# Fitting a nanobody to a Roseateles SmpA/OmlA domain-containing lipoprotein

This site posed a problem of mixed chemistry: a tryptophan lay among acidic and basic residues, so a binder had to cover a greasy ring while accommodating charges of both signs. The target was a SmpA/OmlA domain-containing lipoprotein from Roseateles, and the binder was a nanobody. All structures and binding effects here were computed, not measured, and however plausible, they remain predictions.

Target sequence: MSARRTRGPVSRRQLLLGLAALAAGCAMTPAIRHDQLSLLSKGQTPAQVQALLGLPPLAQRSLTVEGRTLELHRYVLMTGSQPEVYVLAYEWGRLLYWGSIPEFKRQADPDLVRAITMMVGV

Starting nanobody: EVQLVESGGGLVQTGDSLRLSCAASGSTSPPSAMAWFRQAPGKQRELVARVTNNGRTGYADFAKVRFTISRDTAKQTVYLQMSSLRPEDTAVYYCAVNVGGRGYWGQGTQVTVSS

Folding the sequences together gives this model.
């Protein structure tokens, strides 16, 4: 929790750069819309998903968890103006699950929970 | 090169049982996981069941009650026992294995369930 001290003359440039960085992160980063999530279904390939979403993933990582190889693709999801990290998980090249980081951590499949923890560091 | 041979498919009636087999060969390393997928006409290829080298299994919801995956590690063979088959189980069933982090697929075996 950051300190609540308000520094009165924080330069307008520093404040604007901070706001611009947050806005630029959201506005400049290609993002999927919440209504596009209904296009996803289990079994889709990464190429099919990319065609449906109109975007490549921002990052992808292959992880092996308890003998399963999972491919995780990271996107940004916009719900209104709120950006959120959104992850698509594939096994054997087929879409298995998709969700936000909290949704992954609540998964009953412990391998998906472990995979998302490995991807985000904790 | 890893080669996969599926067998055991065929035409059966609603309510029948069927056992699919898939033997893996040509690998210098044992598979870390083996799985069955299926693909009905016009549908996406979907996981039916998987089993890892430490014996852990996972099933799609539609398969949890009626299907059983097992493996014979010595023979590098995976089986799918299907019971209480329904017309909606009609599909090409594919064997898949993961060796060295890489997935390999069989040619598929047709299962057709008549009403």
């Amino acid at each position: 929790m950051s300190a609540r001290r308000t520094r009165g003359p924080v330069s307008r440039r520093q404040l604007l750069l901070g706001l611009a960085a947050l806005a630029a992160g959201c506005a400049m980063t290609p993002a999927i819309r919440h209504d596009q999530l209904s296009l996803l279904s289990k079994g889709q390939t990464p190429a099919q998903v990319q065609a449906l979403l109109g975007l490549p993933p921002l990052a992808q990582r292959s992880l092996t968890v308890e003998g399963r190889t999972l491919e995780l693709h990271r996107y940004v999801l916009m719900t209104g103006s709120q950006p959120e990290v959104y992850v698509l998980a594939y096994e054997w090249g087929r879409l298995l699950y998709w969700g936000s980081i909290p949704e992954f951590k609540r998964q009953a499949d412990p391998d998906l929970v472990r995979a998302i923890t490995m991807m985000v560091g904790v | 090169e890893v080669q996969l041979v599926e067998s055991g498919g065929g035409l059966v009636q609603t309510g029948d049982s069927l056992r699919l087999s898939c033997a893996a060969s040509g690998s210098t390393s044992p598979p870390s996981a083996m799985a069955w997928f299926r693909q009905a006409p016009g549908k996406q290829r979907e996981l039916v069941a998987r089993v890892t080298n430490n014996g852990r299994t996972g099933y799609a919801d539609f398969a949890k009650v009626r299907f059983t995956i097992s493996r014979d590690t010595a023979k590098q063979t995976v089986y799918l026992q299907m019971s209480s088959l329904r017309p909606e189980d009609t599909a090409v069933y594919y064997c898949a294995v993961n060796v060295g982090g890489r997935g390999y697929w069989g040619q598929g075996t047709q299962v057709t369930v008549s009403s």

Numbering ran sequentially along each chain, without an antibody scheme. Initially, binder A33, A35, F37, A96, N98 and W105 surrounded target W92, while the binder's CDR2 loop met target E66, R68, E91 and D111. Each candidate was made from, and compared with, the best design so far, called the incumbent.

## R50Y

Given R50Y, the model expected diminished binding. In CDR2, binder R50 had formed a salt bridge with target E91, despite lying against the like-charged R68. The variant had no reliable placement, suggesting that the bridge was worth more than relief from repulsion.

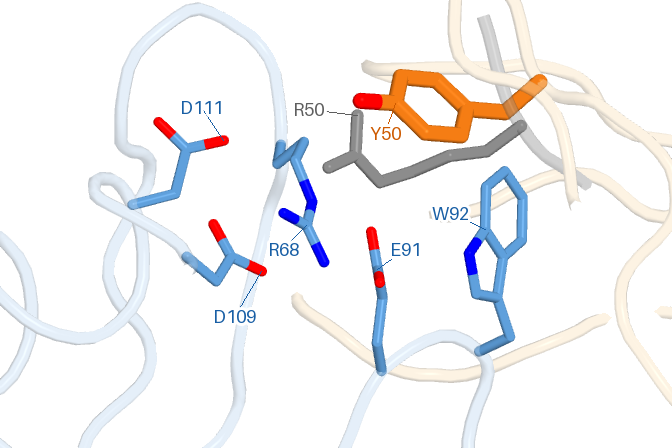
R50Y near target R68, E91 and W92, with the old side chain gray, the new one orange and target residues blue. Only one of the repeated predictions is pictured each time, with dashes for its possible hydrogen bonds; some don't hold up in repeat predictions, and the text doesn't count them.

## T52N

With T52N, the binder was predicted to hold the target less firmly. T52, in CDR2, had only grazed target E66, G67 and R68, yet the asparagine variant could not be placed with confidence. Such faint contacts did not explain the loss.

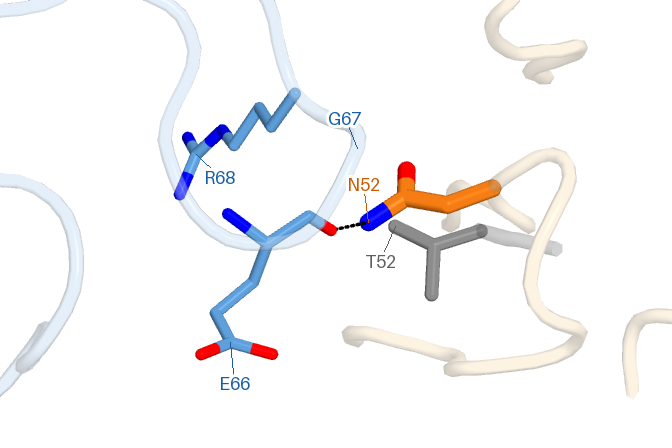
T52N beside target E66, G67 and R68.

## R50I/R56L

The R50I/R56L variant showed reduced predicted binding. Hydrophobic side chains replaced the CDR2 arginines that had paired with target E91 and D111, respectively, and the binding geometry became uncertain. Lost charge pairing was a plausible cause, though the mutations' shares could not be separated.

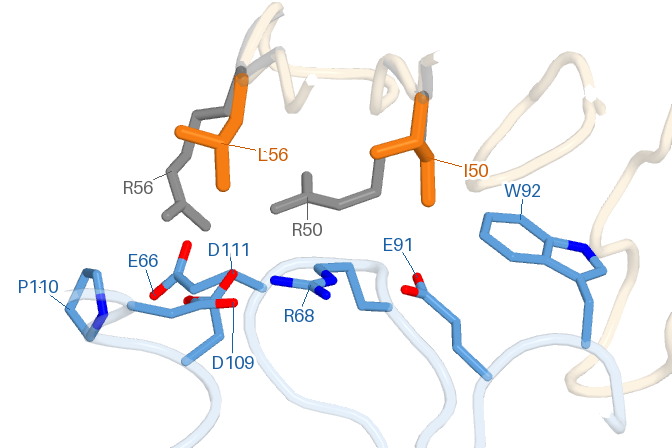
R50I/R56L overlaid on the earlier pose, near target R68, E91 and D111.

## T52G/N54A

Given T52G/N54A, the model expected weaker binding. Alanine could not reproduce the side-chain chemistry of binder N54, which had hydrogen-bonded to target E66, while glycine at 52 may have loosened CDR2. Either could have left the complex unresolved.

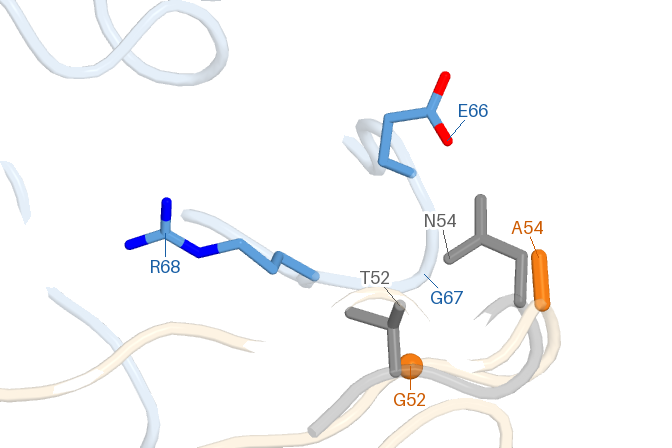
T52G/N54A beside target E66, G67 and R68.

## T52Y

With T52Y, the modelled hold on the target weakened. A large ring replaced the threonine skimming target E66 through R68, and no dependable arrangement emerged. Smaller and larger replacements had now fared poorly, hinting that threonine's compact, branched shape suited the loop.

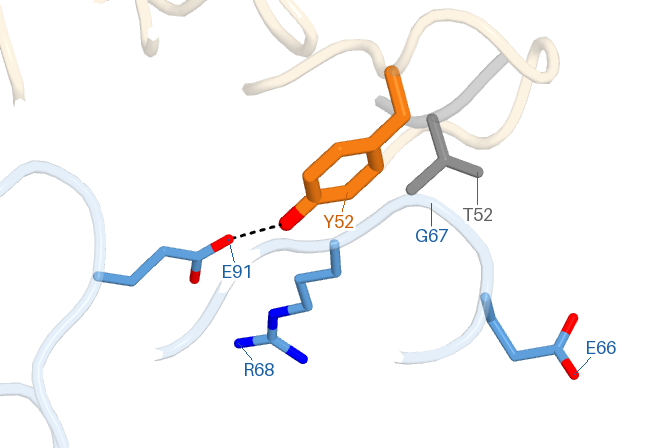
T52Y near target E66, G67, R68 and E91.

## A35Y/R56K

The A35Y/R56K variant showed reduced binding in the prediction, with no trustworthy pose. Binder A35, in CDR1, had rested against target W92, where tyrosine may have been too bulky. Lysine kept R56's charge but lacked the broad guanidinium group that had paired with target D111. Neither effect was isolated.

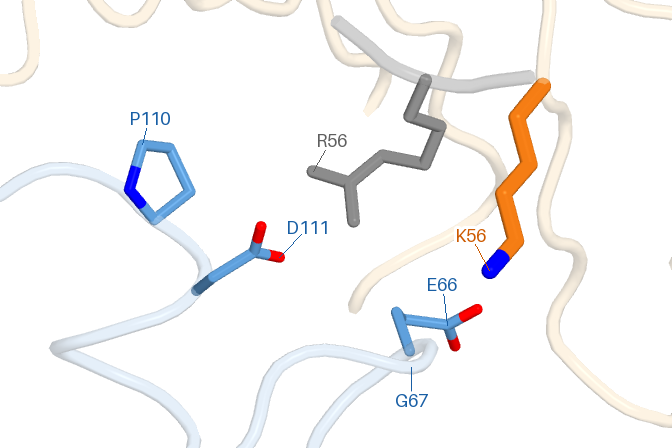
R56K near target E66, P110 and D111.

## S32E/N53F

Given S32E/N53F, the model expected improved binding, and this candidate became the incumbent. In CDR1, S32's hydrogen bond to the target G67 backbone gave way to E32 lying against G67. In CDR2, N53 had lacked a steady contact, whereas F53 covered target E66 and G67.

Glycine leaves its backbone accessible, so it plausibly offered a good surface for a flat ring. Elsewhere, binder T52 settled against target R68, and both the V97 backbone and N98 gained hydrogen bonds to target W92. The interface appeared to seat more snugly, although neither mutation could take the credit alone.

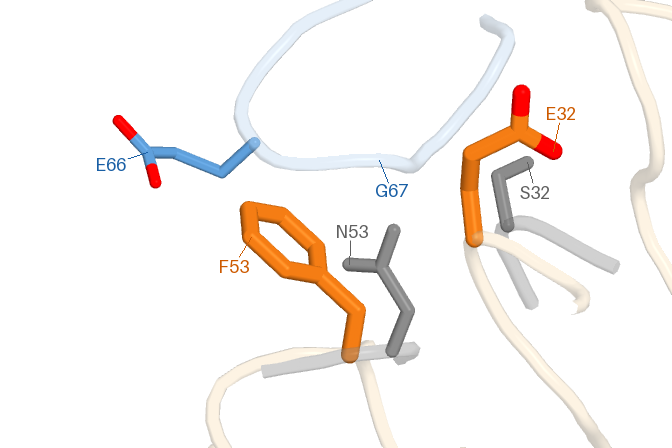
S32E/N53F beside target E66 and G67.

## R56K/V97D

With R56K/V97D, the binder was predicted to hold the target much less firmly, and its position became doubtful. Lysine again replaced the arginine paired with target D111. Binder V97, in CDR3, had bonded to target W92 through its backbone, which aspartate retained, so any harm there may have come through loop shape.

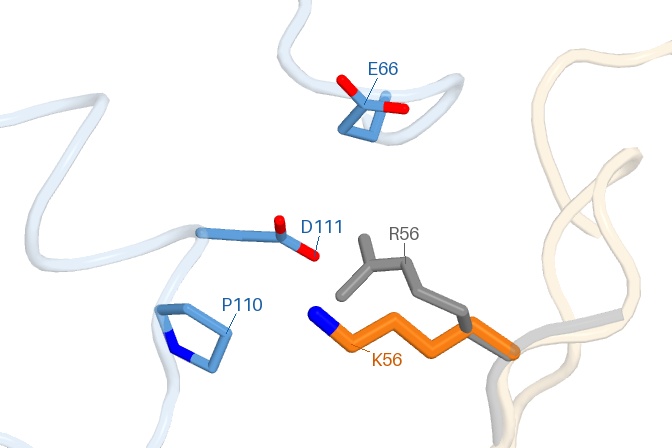
R56K overlaid on the earlier pose, near target E66, P110 and D111.

## E32D

The E32D variant showed sharply reduced predicted binding. Aspartate kept the charge of the glutamate that had rested against target G67, but no convincing complex formed. Charge alone was apparently insufficient, although length could hardly be the whole explanation, since short serine had served originally.

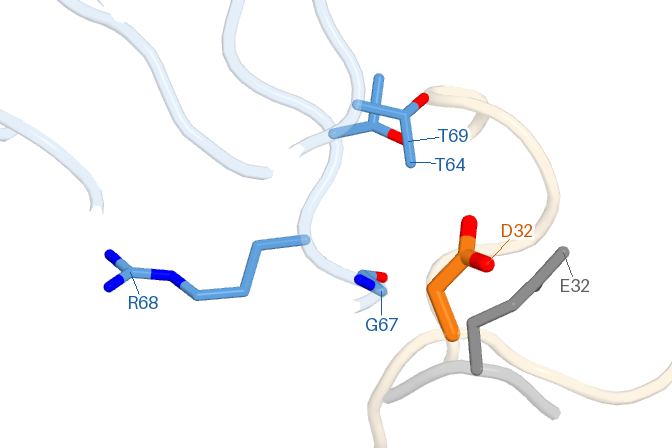
E32D overlaid on the earlier pose, near target G67, R68 and T69.

## M34I

Given M34I, the model expected greatly diminished binding. Binder M34, in CDR1, had merely brushed target W92, so contacts did not account for the variant's uncertain placement. This position usually faces the nanobody core, where branching might have disturbed neighboring A33 and A35.

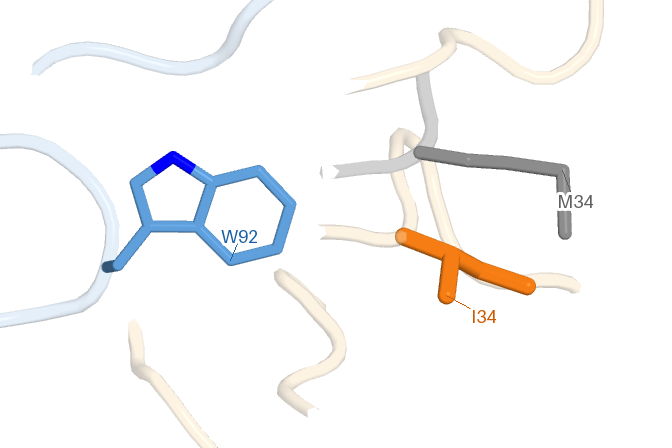
M34I near target W92.

## F53H/N98W

With F53H/N98W, the modelled hold was far weaker, and the pose unreliable. Histidine put a smaller, more polar ring where F53 had covered target E66 and G67. In CDR3, N98 had both touched and hydrogen-bonded to target W92, and tryptophan may have crowded that spot. Either mutation could have been responsible.

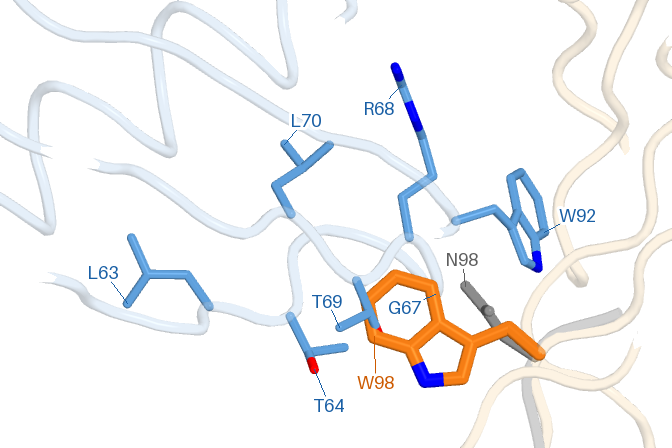
N98W overlaid on the earlier pose, near target R68, T69 and W92.

## E32H/F53K

The E32H/F53K variant showed greatly reduced predicted binding. H32 only skimmed target G67, and K53 kept no steady contact where phenylalanine had lain. Binder T52 lost its packing against target R68, while the hydrogen bonds from binder N54 to target E66 and from the V97 backbone to target W92 disappeared. Together, the mutations seemed to loosen the interface well beyond their own positions.

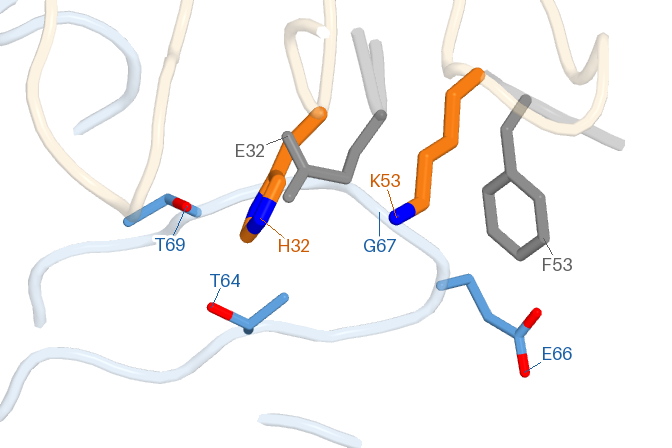
E32H/F53K near target E66, G67 and T69.

## E32Y/G101R

Given E32Y/G101R, the model expected much weaker binding and found no secure placement. Tyrosine replaced the glutamate against target G67, and arginine replaced a CDR3 glycine that had grazed target T69. Added bulk or a more positive charge near target R68 might have mattered, but the pair left this open.

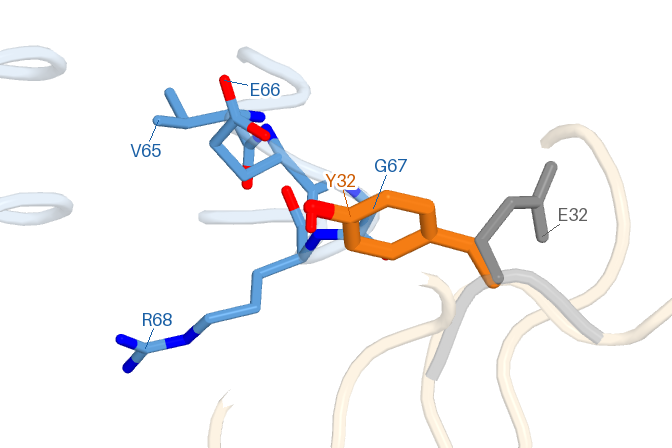
E32Y overlaid on the earlier pose, near target E66, G67 and R68.

## N54D

With N54D, the binder was predicted to hold the target far less firmly. Binder N54 had hydrogen-bonded to target E66, whereas the variant's contacts could not be established. Aspartate has nearly the same shape but swaps a hydrogen-bond donor for negative charge, probably a poor match for glutamate.

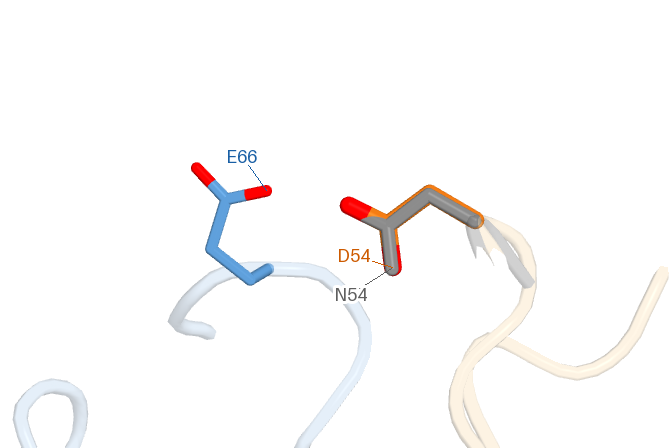
N54D overlaid on the earlier pose, beside target E66.

## A96I

The A96I variant showed a large drop in predicted binding. Binder A96, at the base of CDR3, had sat against target W92, and isoleucine left the complex poorly defined. Alanine's small size probably made room for the ring, which extra hydrophobic bulk would have occupied.

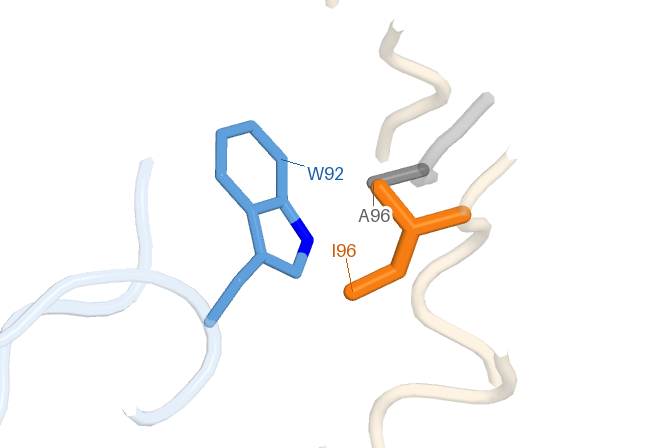
A96I beside target W92.

## G103D

Given G103D, the model expected greatly improved binding, and this candidate became the incumbent. In CDR3, G103 had scarcely reached target W92, whereas D103 both lay against it and hydrogen-bonded to it. Binder N98 lost its own hydrogen bond to W92, but the exchange was evidently favorable. Tryptophan offers hydrogen bonding as well as a greasy surface, and a short acidic side chain plausibly suited that combination.

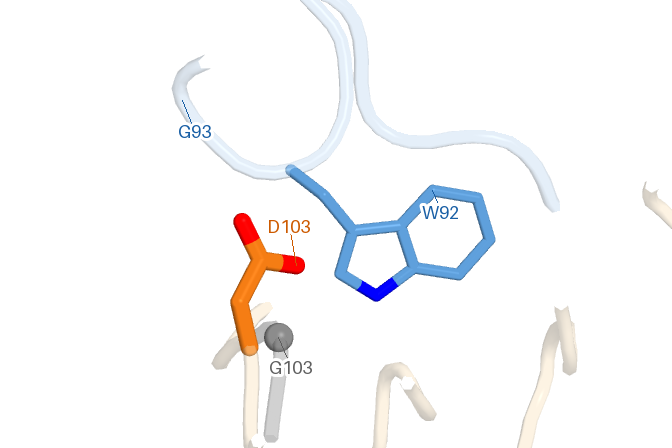
G103D beside target W92 and G93.

## A35T/D103P

With A35T/D103P, the modelled hold was much weaker, with no credible pose. Proline removed the carboxylate from the residue bonded to target W92 and constrained the CDR3 backbone. Threonine enlarged binder A35 against the same tryptophan. Either change could have spoiled the fit.

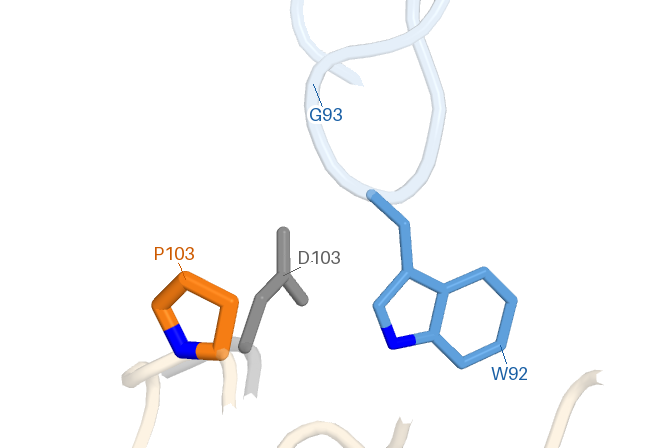
D103P overlaid on the earlier pose, near target W92 and G93.

## A96D

The A96D variant showed sharply reduced predicted binding and could not be positioned reliably. Aspartate introduced bulk and charge where alanine had touched target W92. Since isoleucine had also fared badly, limited space was the simplest shared explanation, with charge burial a possible added cost.

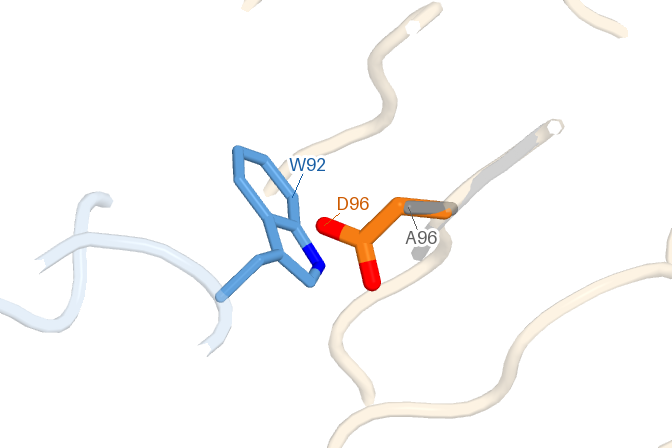
A96D overlaid on the earlier pose, beside target W92.

## What the predictions favored at this site

The best design carried S32E/N53F/G103D. Its predicted binding was far better than the starting nanobody's, and its interface was modelled with confidence.

Final sequence: EVQLVESGGGLVQTGDSLRLSCAASGSTSPPEAMAWFRQAPGKQRELVARVTFNGRTGYADFAKVRFTISRDTAKQTVYLQMSSLRPEDTAVYYCAVNVGGRDYWGQGTQVTVSS

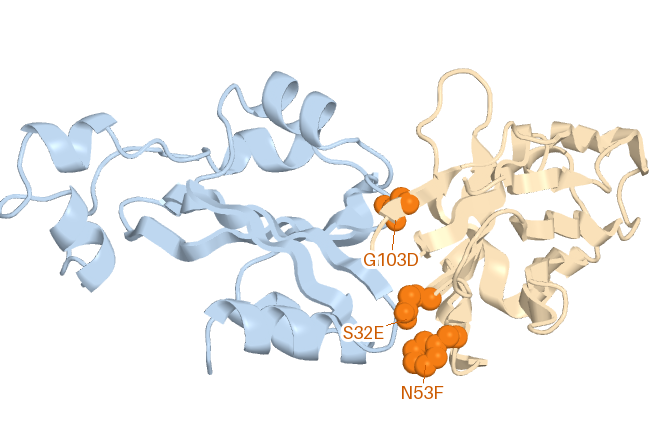
The final complex, with the target pale blue, the binder pale orange and side chains differing from the start as orange spheres.

The predictions favored enclosing target W92 with small binder residues at 33, 35 and 96, aromatic F37 and W105, and hydrogen bonds from D103 and the V97 backbone. Binder N98 also touched W92 and, in the final model, hydrogen-bonded to target T69. Binder Q44 and R45 extended the interface to target G43, Q44 and R94, though neither was varied.

Around target E66 through R68, the models preferred binder E32 with aromatic F53, compact T52 and the neutral donor N54. Arginines at binder positions 50 and 56 supplied salt bridges to target E91 and D111, although position 56 was never changed alone.

The predictions argued against bulk or charge at binder position 96, an acid at 54 facing target E66, and giving up the salt bridge at 50. They also discouraged seemingly mild substitutions such as E32D, M34I and T52N, even where the original residue had made little contact.